# Nanobody variants against a DUF3269 family protein

Target, a DUF3269 family protein: MNTFHLYNAAEEKVMIVRETDGGYNMRGFPQSHFSHIDNFFTYAEFNEYKAIHNLMYAEELGSQISIFDM

Starting nanobody, numbered sequentially along the chain: EVQLVESGGRLVRTGGSLRLSCAASGFNFKLYVMGWFRQAPGKEREVVAAISLNGRSTWHADFVKGRFTISRDNAKNTVYLQMNSLKPEDTAVYYCAAGLHFWLAELESNYKYWGQGTQVTVSS

A model of the two together, with the target as the first chain:
Amino acid sequence: MNTFHLYNAAEEKVMIVRETDGGYNMRGFPQSHFSHIDNFFTYAEFNEYKAIHNLMYAEELGSQISIFDM
Amino acid sequence: EVQLVESGGRLVRTGGSLRLSCAASGFNFKLYVMGWFRQAPGKEREVVAAISLNGRSTWHADFVKGRFTISRDNAKNTVYLQMNSLKPEDTAVYYCAAGLHFWLAELESNYKYWGQGTQVTVSS
């Protein structure tokens, strides 16, 4: 499967991602803070960008651990 | 080691043009918003322009609109500031900076990596 979404920390859908040869085409939704994103990222760049911006797969929603839940 | 190295600052006459360059190394340049800031003697540092990751979205401060243009070349890990119609009030040290969020382009706290600056002096 080659297309999925990413979500921000508020669990809002902010990005559509399409897998292509060697990486991902990433496009931010027009009304999100990522609306300026329309880029190809290699697999490594995607992982770095996702980590820098705390973006989540749909499967990760609701499983975030707060520092206050420790 | 992360480095941002500005170049191209020099003395120019009023009405002249100048192109600043900023070479980046030690981080994945294409993943960062880039900005130009300036600081004149005795003044607070102020944002001049910012550019999105792919270069398609730009922001320019009102005091430079129509005169300055930010651009980037991700293949060369370099951001530029083309400065036209220069005025004496443009005299400052110009800094490039790498930040996380384009919607926070105006905030210094958005920018994590900073260059050492290059002096631009505009004479009457």
């Amino acid at each position: 499967m080659n297309t999925f979404h990413l979500y921000n920390a508020a669990e809002e859908k902010v990005m559509i991602v399409r897998e292509t040869d060697g990486g991902y085409n990433m496009r931010g939704f027009p009304q999100s803070h990522f609306s300026h994103i329309d880029n190809f990222f290699t697999y490594a760049e995607f992982n770095e960008y996702k980590a820098i911006h705390n973006l989540m797969y749909a499967e990760e929603l609701g499983s975030q651990i707060s520092i206050f839940d420790m | 080691e992360v480095q941002l190295v500005e170049s191209g600052g020099r003395l120019v006459r009023t009405g002249g043009s100048l192109r600043l360059s900023c070479a980046a190394s030690g981080f994945n340049f294409k993943l960062y918003v880039m900005g130009w800031f300036r600081q004149a003697p005795g003044k607070e540092r102020e944002v001049v322009a910012a550019i999105s990751l792919n270069g398609r979205s730009t922001w320019h401060a009102d005091f430079v609109k129509g005169r300055f243009t930010i651009s980037r070349d991700n293949a060369k890990n370099t951001v530029y500031l083309q400065m036209n119609s220069l005025k004496p009030e443009d005299t400052a040290v110009y800094y490039c900076a790498a930040g996380l969020h384009f919607w926070l382009a105006e905030l210094e706290s958005n920018y994590k990596y900073w260059g050492q600056g290059t002096q631009v002096t505009v004479s009457s």

All structures and binding effects here are computed, not measured.

1. With N28R and N54L applied to the nanobody, binding is predicted to be reduced. In the starting design, which serves as the reference, N28 in CDR1 rests against target E45, and N54 in CDR2 hydrogen-bonds to the backbone of target D38. The mutant has no reliable bound pose. Leucine cannot make that side-chain hydrogen bond, a plausible cost, though the long arginine may also contribute.

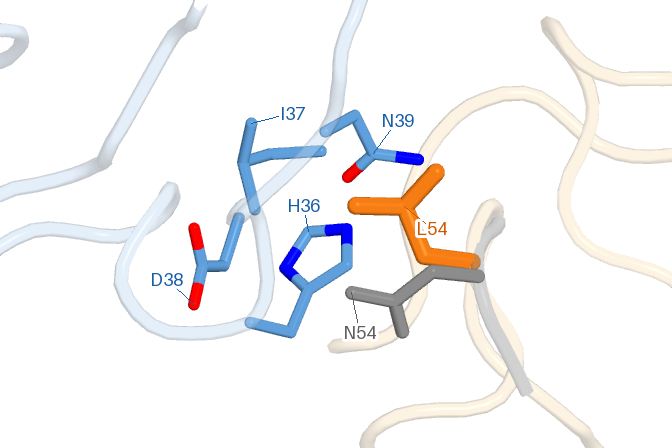
N54L overlaid on the reference pose, with the old side chain gray, the new one orange and target H36, I37, D38 and N39 blue. Here and below, any dashes link polar atoms that lie close in one sampled model; the text goes by what most predictions agree on, which may be fewer bonds.

2. Introducing S52D, L53F and N54L is expected to lower binding. In the reference CDR2, S52 lies against target H36, L53 against target I37 and Y49, and N54 bonds to the target backbone. The mutant cannot be placed with confidence. Added charge, added bulk and the loss of an amide could each disturb the fit of this loop.

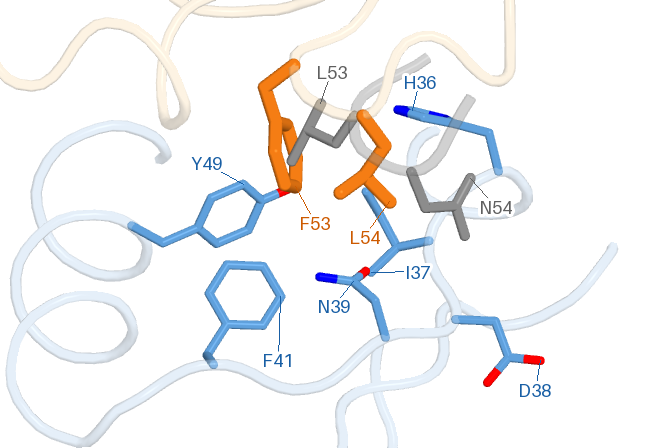
L53F and N54L beside target H36, I37, D38, N39, F41 and Y49.

3. The predicted effect of R56N, F102Y and W103H, judged against the reference, is an improvement. Binder position 56 gives up its salt bridge to target D38 and keeps no stable contact. In CDR3, Y102 meets target H36 as phenylalanine does, while H103 stays against target H33 and adds a hydrogen bond to it. Elsewhere, binder N28 gains a hydrogen bond to target E48, and binder Y32 and L100 reach target I52 and H53, respectively. Binder K30 loses its bond to the backbone of target F40, and binder L31 leaves target E45. A smaller polar residue at 103 may let the loops settle differently, but no swap can be credited alone. This mutant becomes the reference.

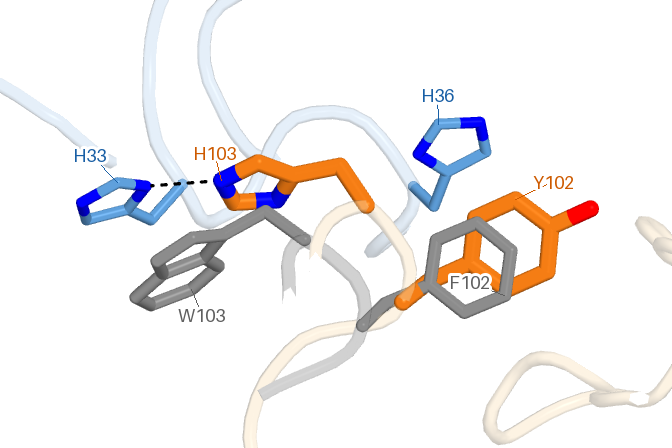
W103H and F102Y with target H33 and H36.

4. The L100H, H103Q mutant shows much poorer predicted binding. In the reference, L100 leans on target H53 and H103 hydrogen-bonds to target H33. No dependable pose emerges after the swaps. Glutamine can still form hydrogen bonds, so the cause may be its different shape, the loss of the nonpolar leucine, or both.

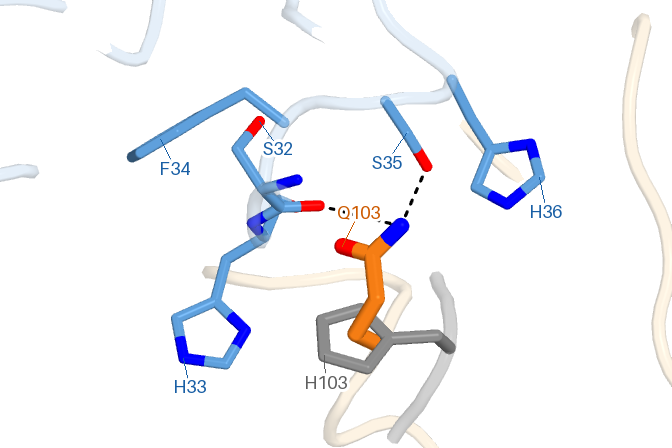
H103Q beside target S32, H33, F34, S35 and H36.

5. With N28R and L53F applied, modelled binding is sharply reduced. The swaps replace the asparagine bonded to target E48 and the leucine nestled against target I37 and Y49, and the mutant's placement is uncertain. Arginine near glutamates and phenylalanine on a hydrophobic patch both look chemically reasonable, which suggests that size or shape is limiting at one site or both.

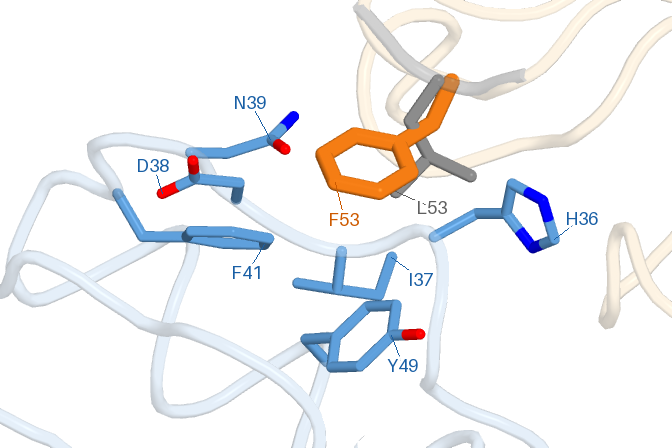
L53F overlaid on the reference pose, with target H36, I37, D38, N39, F41 and Y49.

6. Introducing H103D is predicted to raise binding greatly. Like the histidine it replaces, D103 touches target H33 and hydrogen-bonds to it. The new contacts come from its CDR3 neighbours: H101 bonds to the backbone of target H33, and L104 closes against that same residue. The short carboxylate may be a better partner for the target's imidazole, especially if the ring is protonated, and may let the loop draw closer. D103 is carried forward in the new reference.

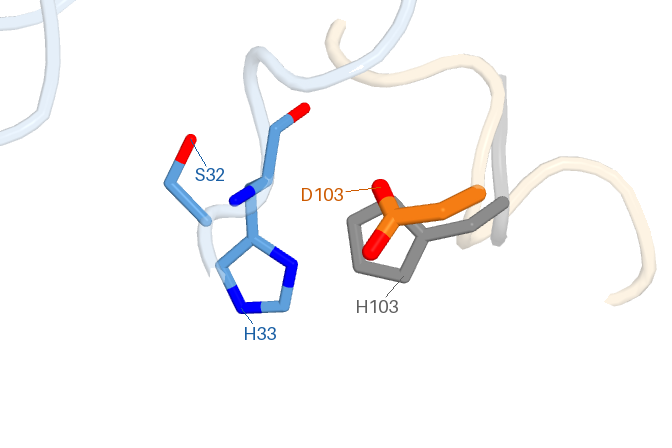
H103D with target S32 and H33.

7. The computed effect of H101S on binding, relative to the reference, is a large reduction. Binder H101 lies against target H33, F34 and H53 while bonding to the backbone of target H33. Serine keeps the backbone bond but loses the packing, and binder D103 also loses its hydrogen bond to target H33. The ring therefore seems both to fill space and to hold the neighbouring loop in position.

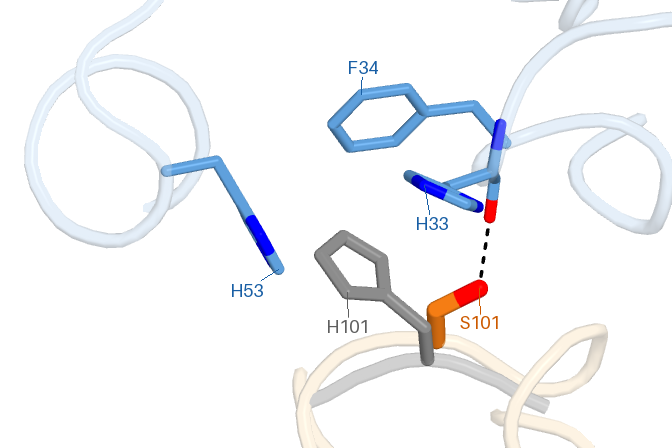
H101S among target H33, F34 and H53.

8. The Y32F mutant shows essentially unchanged binding in the prediction. Either ring at this CDR1 position rests on target I52, so the hydroxyl appears to add little to a mainly hydrophobic contact. The reference keeps Y32.

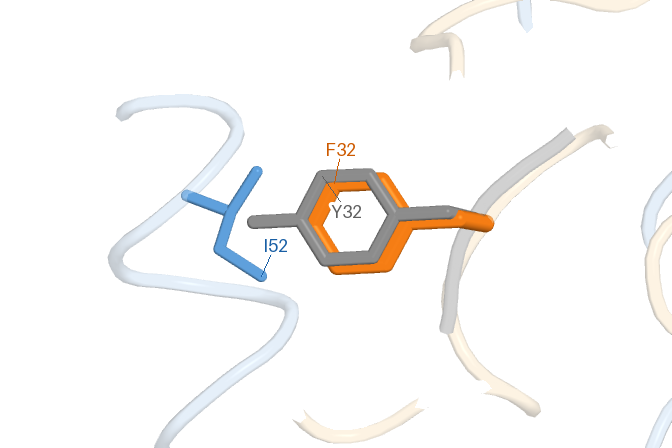
Y32F next to target I52.

9. With N28R, K30T and Y32N applied, binding is expected to fall steeply. In the reference, these CDR1 residues engage a target helix: N28 bonds to target E48, K30 forms a salt bridge with target E45, and Y32 covers target I52. The mutant yields no trustworthy pose. Threonine lacks the charge and asparagine the ring, so several losses may add up.

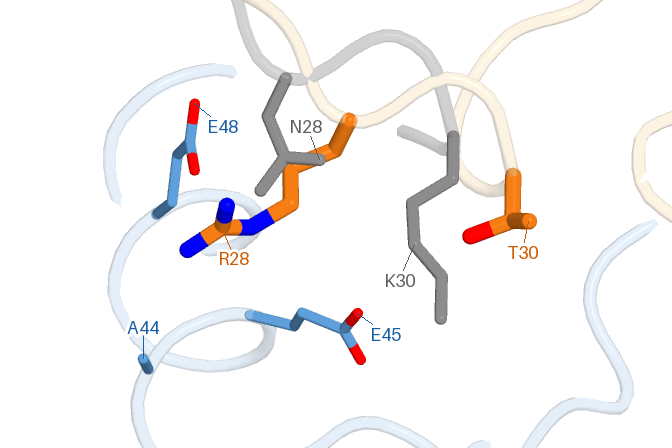
N28R and K30T near target A44, E45 and E48.

10. Introducing L104Y is predicted to lower binding. In CDR3, L104 sits against target H33, and tyrosine keeps that contact while adding a hydrogen bond to it. The contacts do not explain the decline, although the larger, stiffer side chain may fit the loop less comfortably.

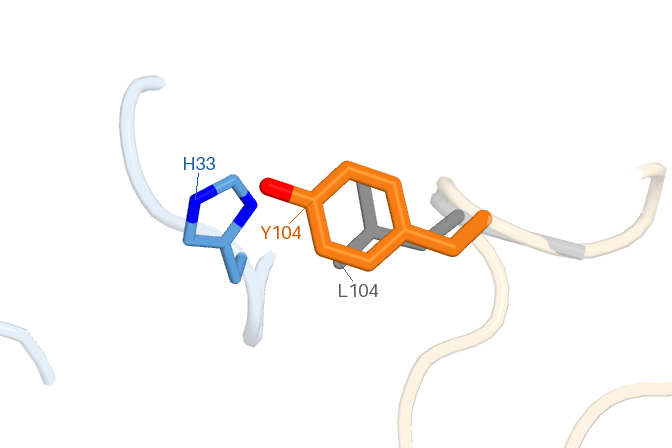
L104Y beside target H33.

11. The modelled effect of L104F, judged against the reference, is a reduction in binding. Phenylalanine touches target H33 just as leucine does, so again no lost contact accounts for the result. Since both aromatic swaps fare worse, the ring is a likelier cause than the tyrosine hydroxyl. The reference keeps L104.

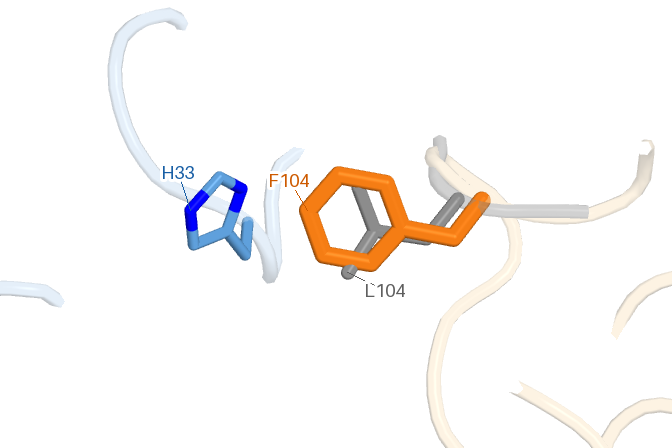
L104F beside target H33.

12. The S57Y, H101K, Y102S mutant shows far poorer computed binding. In the reference, S57 in CDR2 only grazes target H36, Y102 lies against it, and H101 fits among target H33, F34 and H53. The mutant's contacts cannot be assigned reliably. Removing the H101 ring is already costly in mutant 7 and may be so here, with the other swaps possibly adding to the damage.

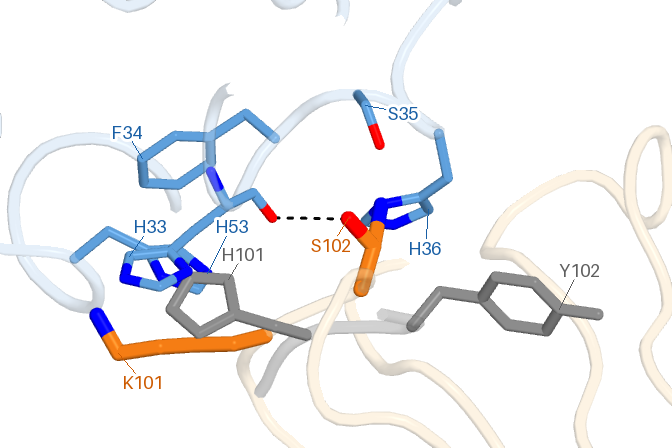
Y102S and H101K with target H33, F34, S35, H36 and H53.

13. With S57D and L100I applied, predicted binding is reduced. Binder D57 makes fuller contact with target H36 than serine does, but binder I100 only brushes target H53, where leucine sits firmly. Isoleucine branches nearer the backbone and may not present the same surface to that ring. This loss could outweigh the gain at 57, unless the new charge is itself unfavorable.

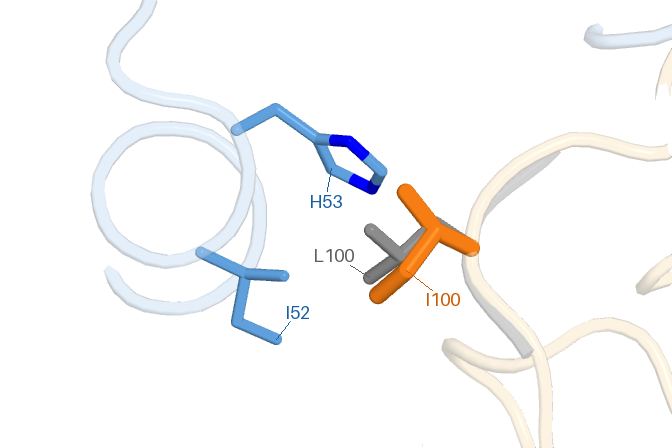
L100I near target I52 and H53.

14. Introducing H101S and Y102F is expected to lower binding substantially. Binder F102 retains the contact with target H36. Binder S101 again holds the backbone bond to target H33 while giving up the packing against target H33, F34 and H53. H101S alone gives a large predicted loss, so it probably explains this one, and little can be concluded about Y102F.

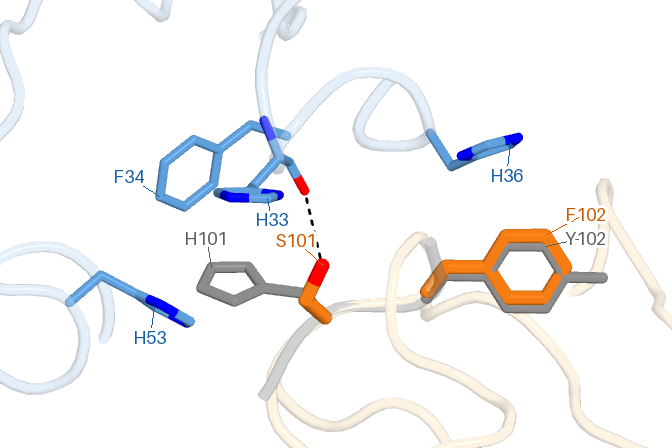
H101S and Y102F with target H33, F34, H36 and H53.

15. The predicted effect of L31F, N56G and D103S on binding is a large reduction. In the reference, L31 is tucked among target F41, E48, Y49 and I52, D103 bonds to target H33, and N56 has no lasting partner. No convincing pose is found for the mutant. Phenylalanine may crowd the site of L31, serine removes the carboxylate, and glycine may loosen CDR2, but their shares cannot be separated.

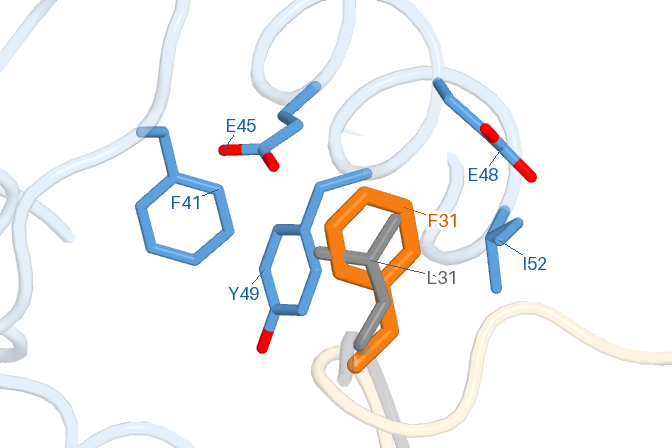
L31F among target F41, E45, E48, Y49 and I52.

16. The N28T, Y102L mutant shows better predicted binding. Binder T28 preserves the hydrogen bond to target E48, and binder L102 preserves the contact with target H36, so that contact needs no aromatic ring. Binder L53 now also reaches target F41. A small adjustment of the whole interface may underlie the gain, which cannot be assigned to either swap. Both are carried forward in the new reference.

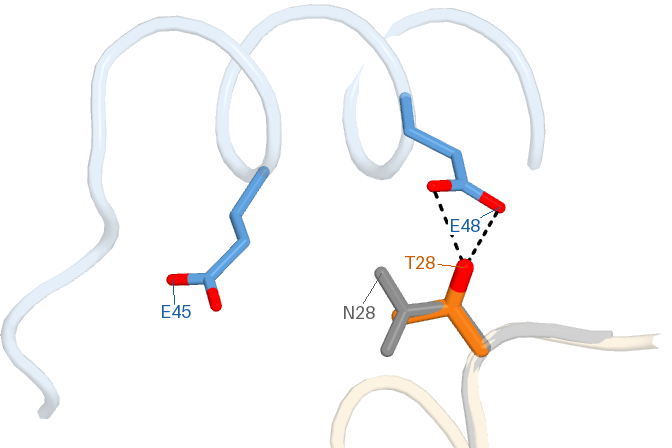
N28T with target E45 and E48.

17. With K30R applied, binding is predicted to stay about the same. Arginine keeps the lysine's contact and salt bridge with target E45 and adds a hydrogen bond to the backbone of target F40. The extra bond brings no clear benefit, which suggests that the shared positive charge matters more. The reference keeps K30.

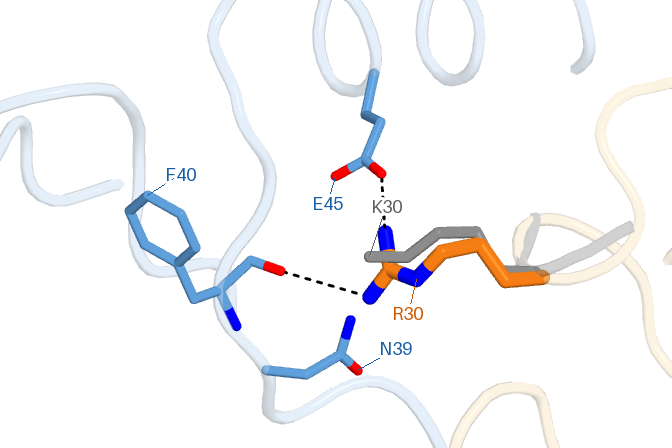
K30R beside target N39, F40 and E45.

18. Introducing L31H, L100T and D103L is expected to lower binding severely. In the reference, L31 contacts target F41, E45, E48, Y49 and I52, L100 meets target H53, and D103 bonds to target H33. The mutant has no well-defined pose. Polar side chains replace two packing leucines while a nonpolar one replaces a hydrogen-bond partner, and any of these mismatches could contribute.

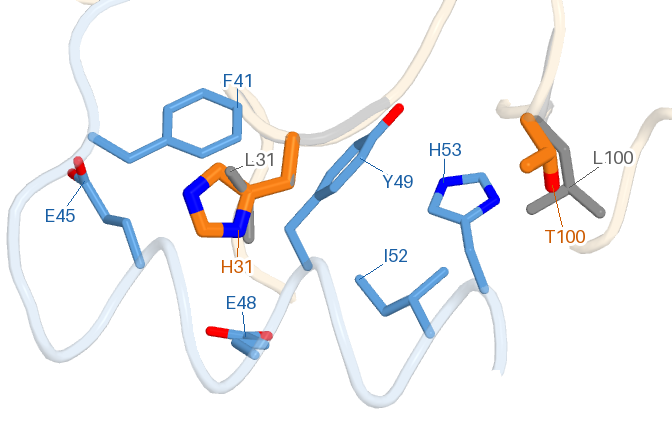
L31H and L100T overlaid on the reference pose, with target F41, E45, E48, Y49, I52 and H53.

The best design overall is mutant 16, which differs from the start by N28T, R56N, F102L and W103D. Its interface is modelled with confidence, and it is predicted to bind far better than the starting nanobody.

Its sequence is: EVQLVESGGRLVRTGGSLRLSCAASGFTFKLYVMGWFRQAPGKEREVVAAISLNGNSTWHADFVKGRFTISRDNAKNTVYLQMNSLKPEDTAVYYCAAGLHLDLAELESNYKYWGQGTQVTVSS

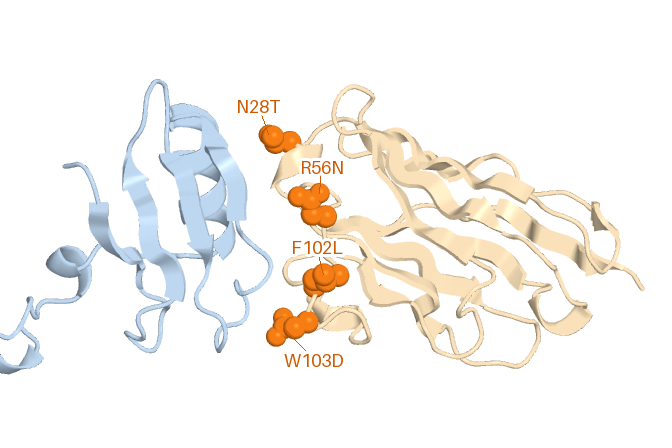
The whole final complex, with the target pale blue, the binder pale orange and the side chains that differ from the start as orange spheres.

The predictions favor a CDR3 that gathers closely around target H33. The firmest evidence comes from single swaps in the binder: aspartate is much better than histidine at 103, histidine is much better than serine at 101, and leucine is better than tyrosine or phenylalanine at 104. Leucine also appears to suit binder position 100, against target H53, and position 102, against target H36, though both are changed only alongside other swaps.

Along the target helix, the favored CDR1 has a small hydrogen-bonding residue at 28 for target E48, lysine or arginine at 30 for target E45, leucine at 31 for the patch around target F41 and Y49, and tyrosine or phenylalanine at 32 for target I52. In CDR2, L53 shares that hydrophobic patch and N54 bonds to the backbone of target D38, while a salt bridge from binder position 56 appears dispensable.

The predictions argue most directly against removing the ring at binder position 101 or adding one at 104. Combinations that put arginine at 28, replace the binder's leucines at 31, 53 or 100, or remove its amide at 54 also fare poorly, although none of those swaps is tested alone. An extra hydrogen bond does not by itself improve predicted binding, as L104Y and K30R show, and the fit of the side chain seems to count for more.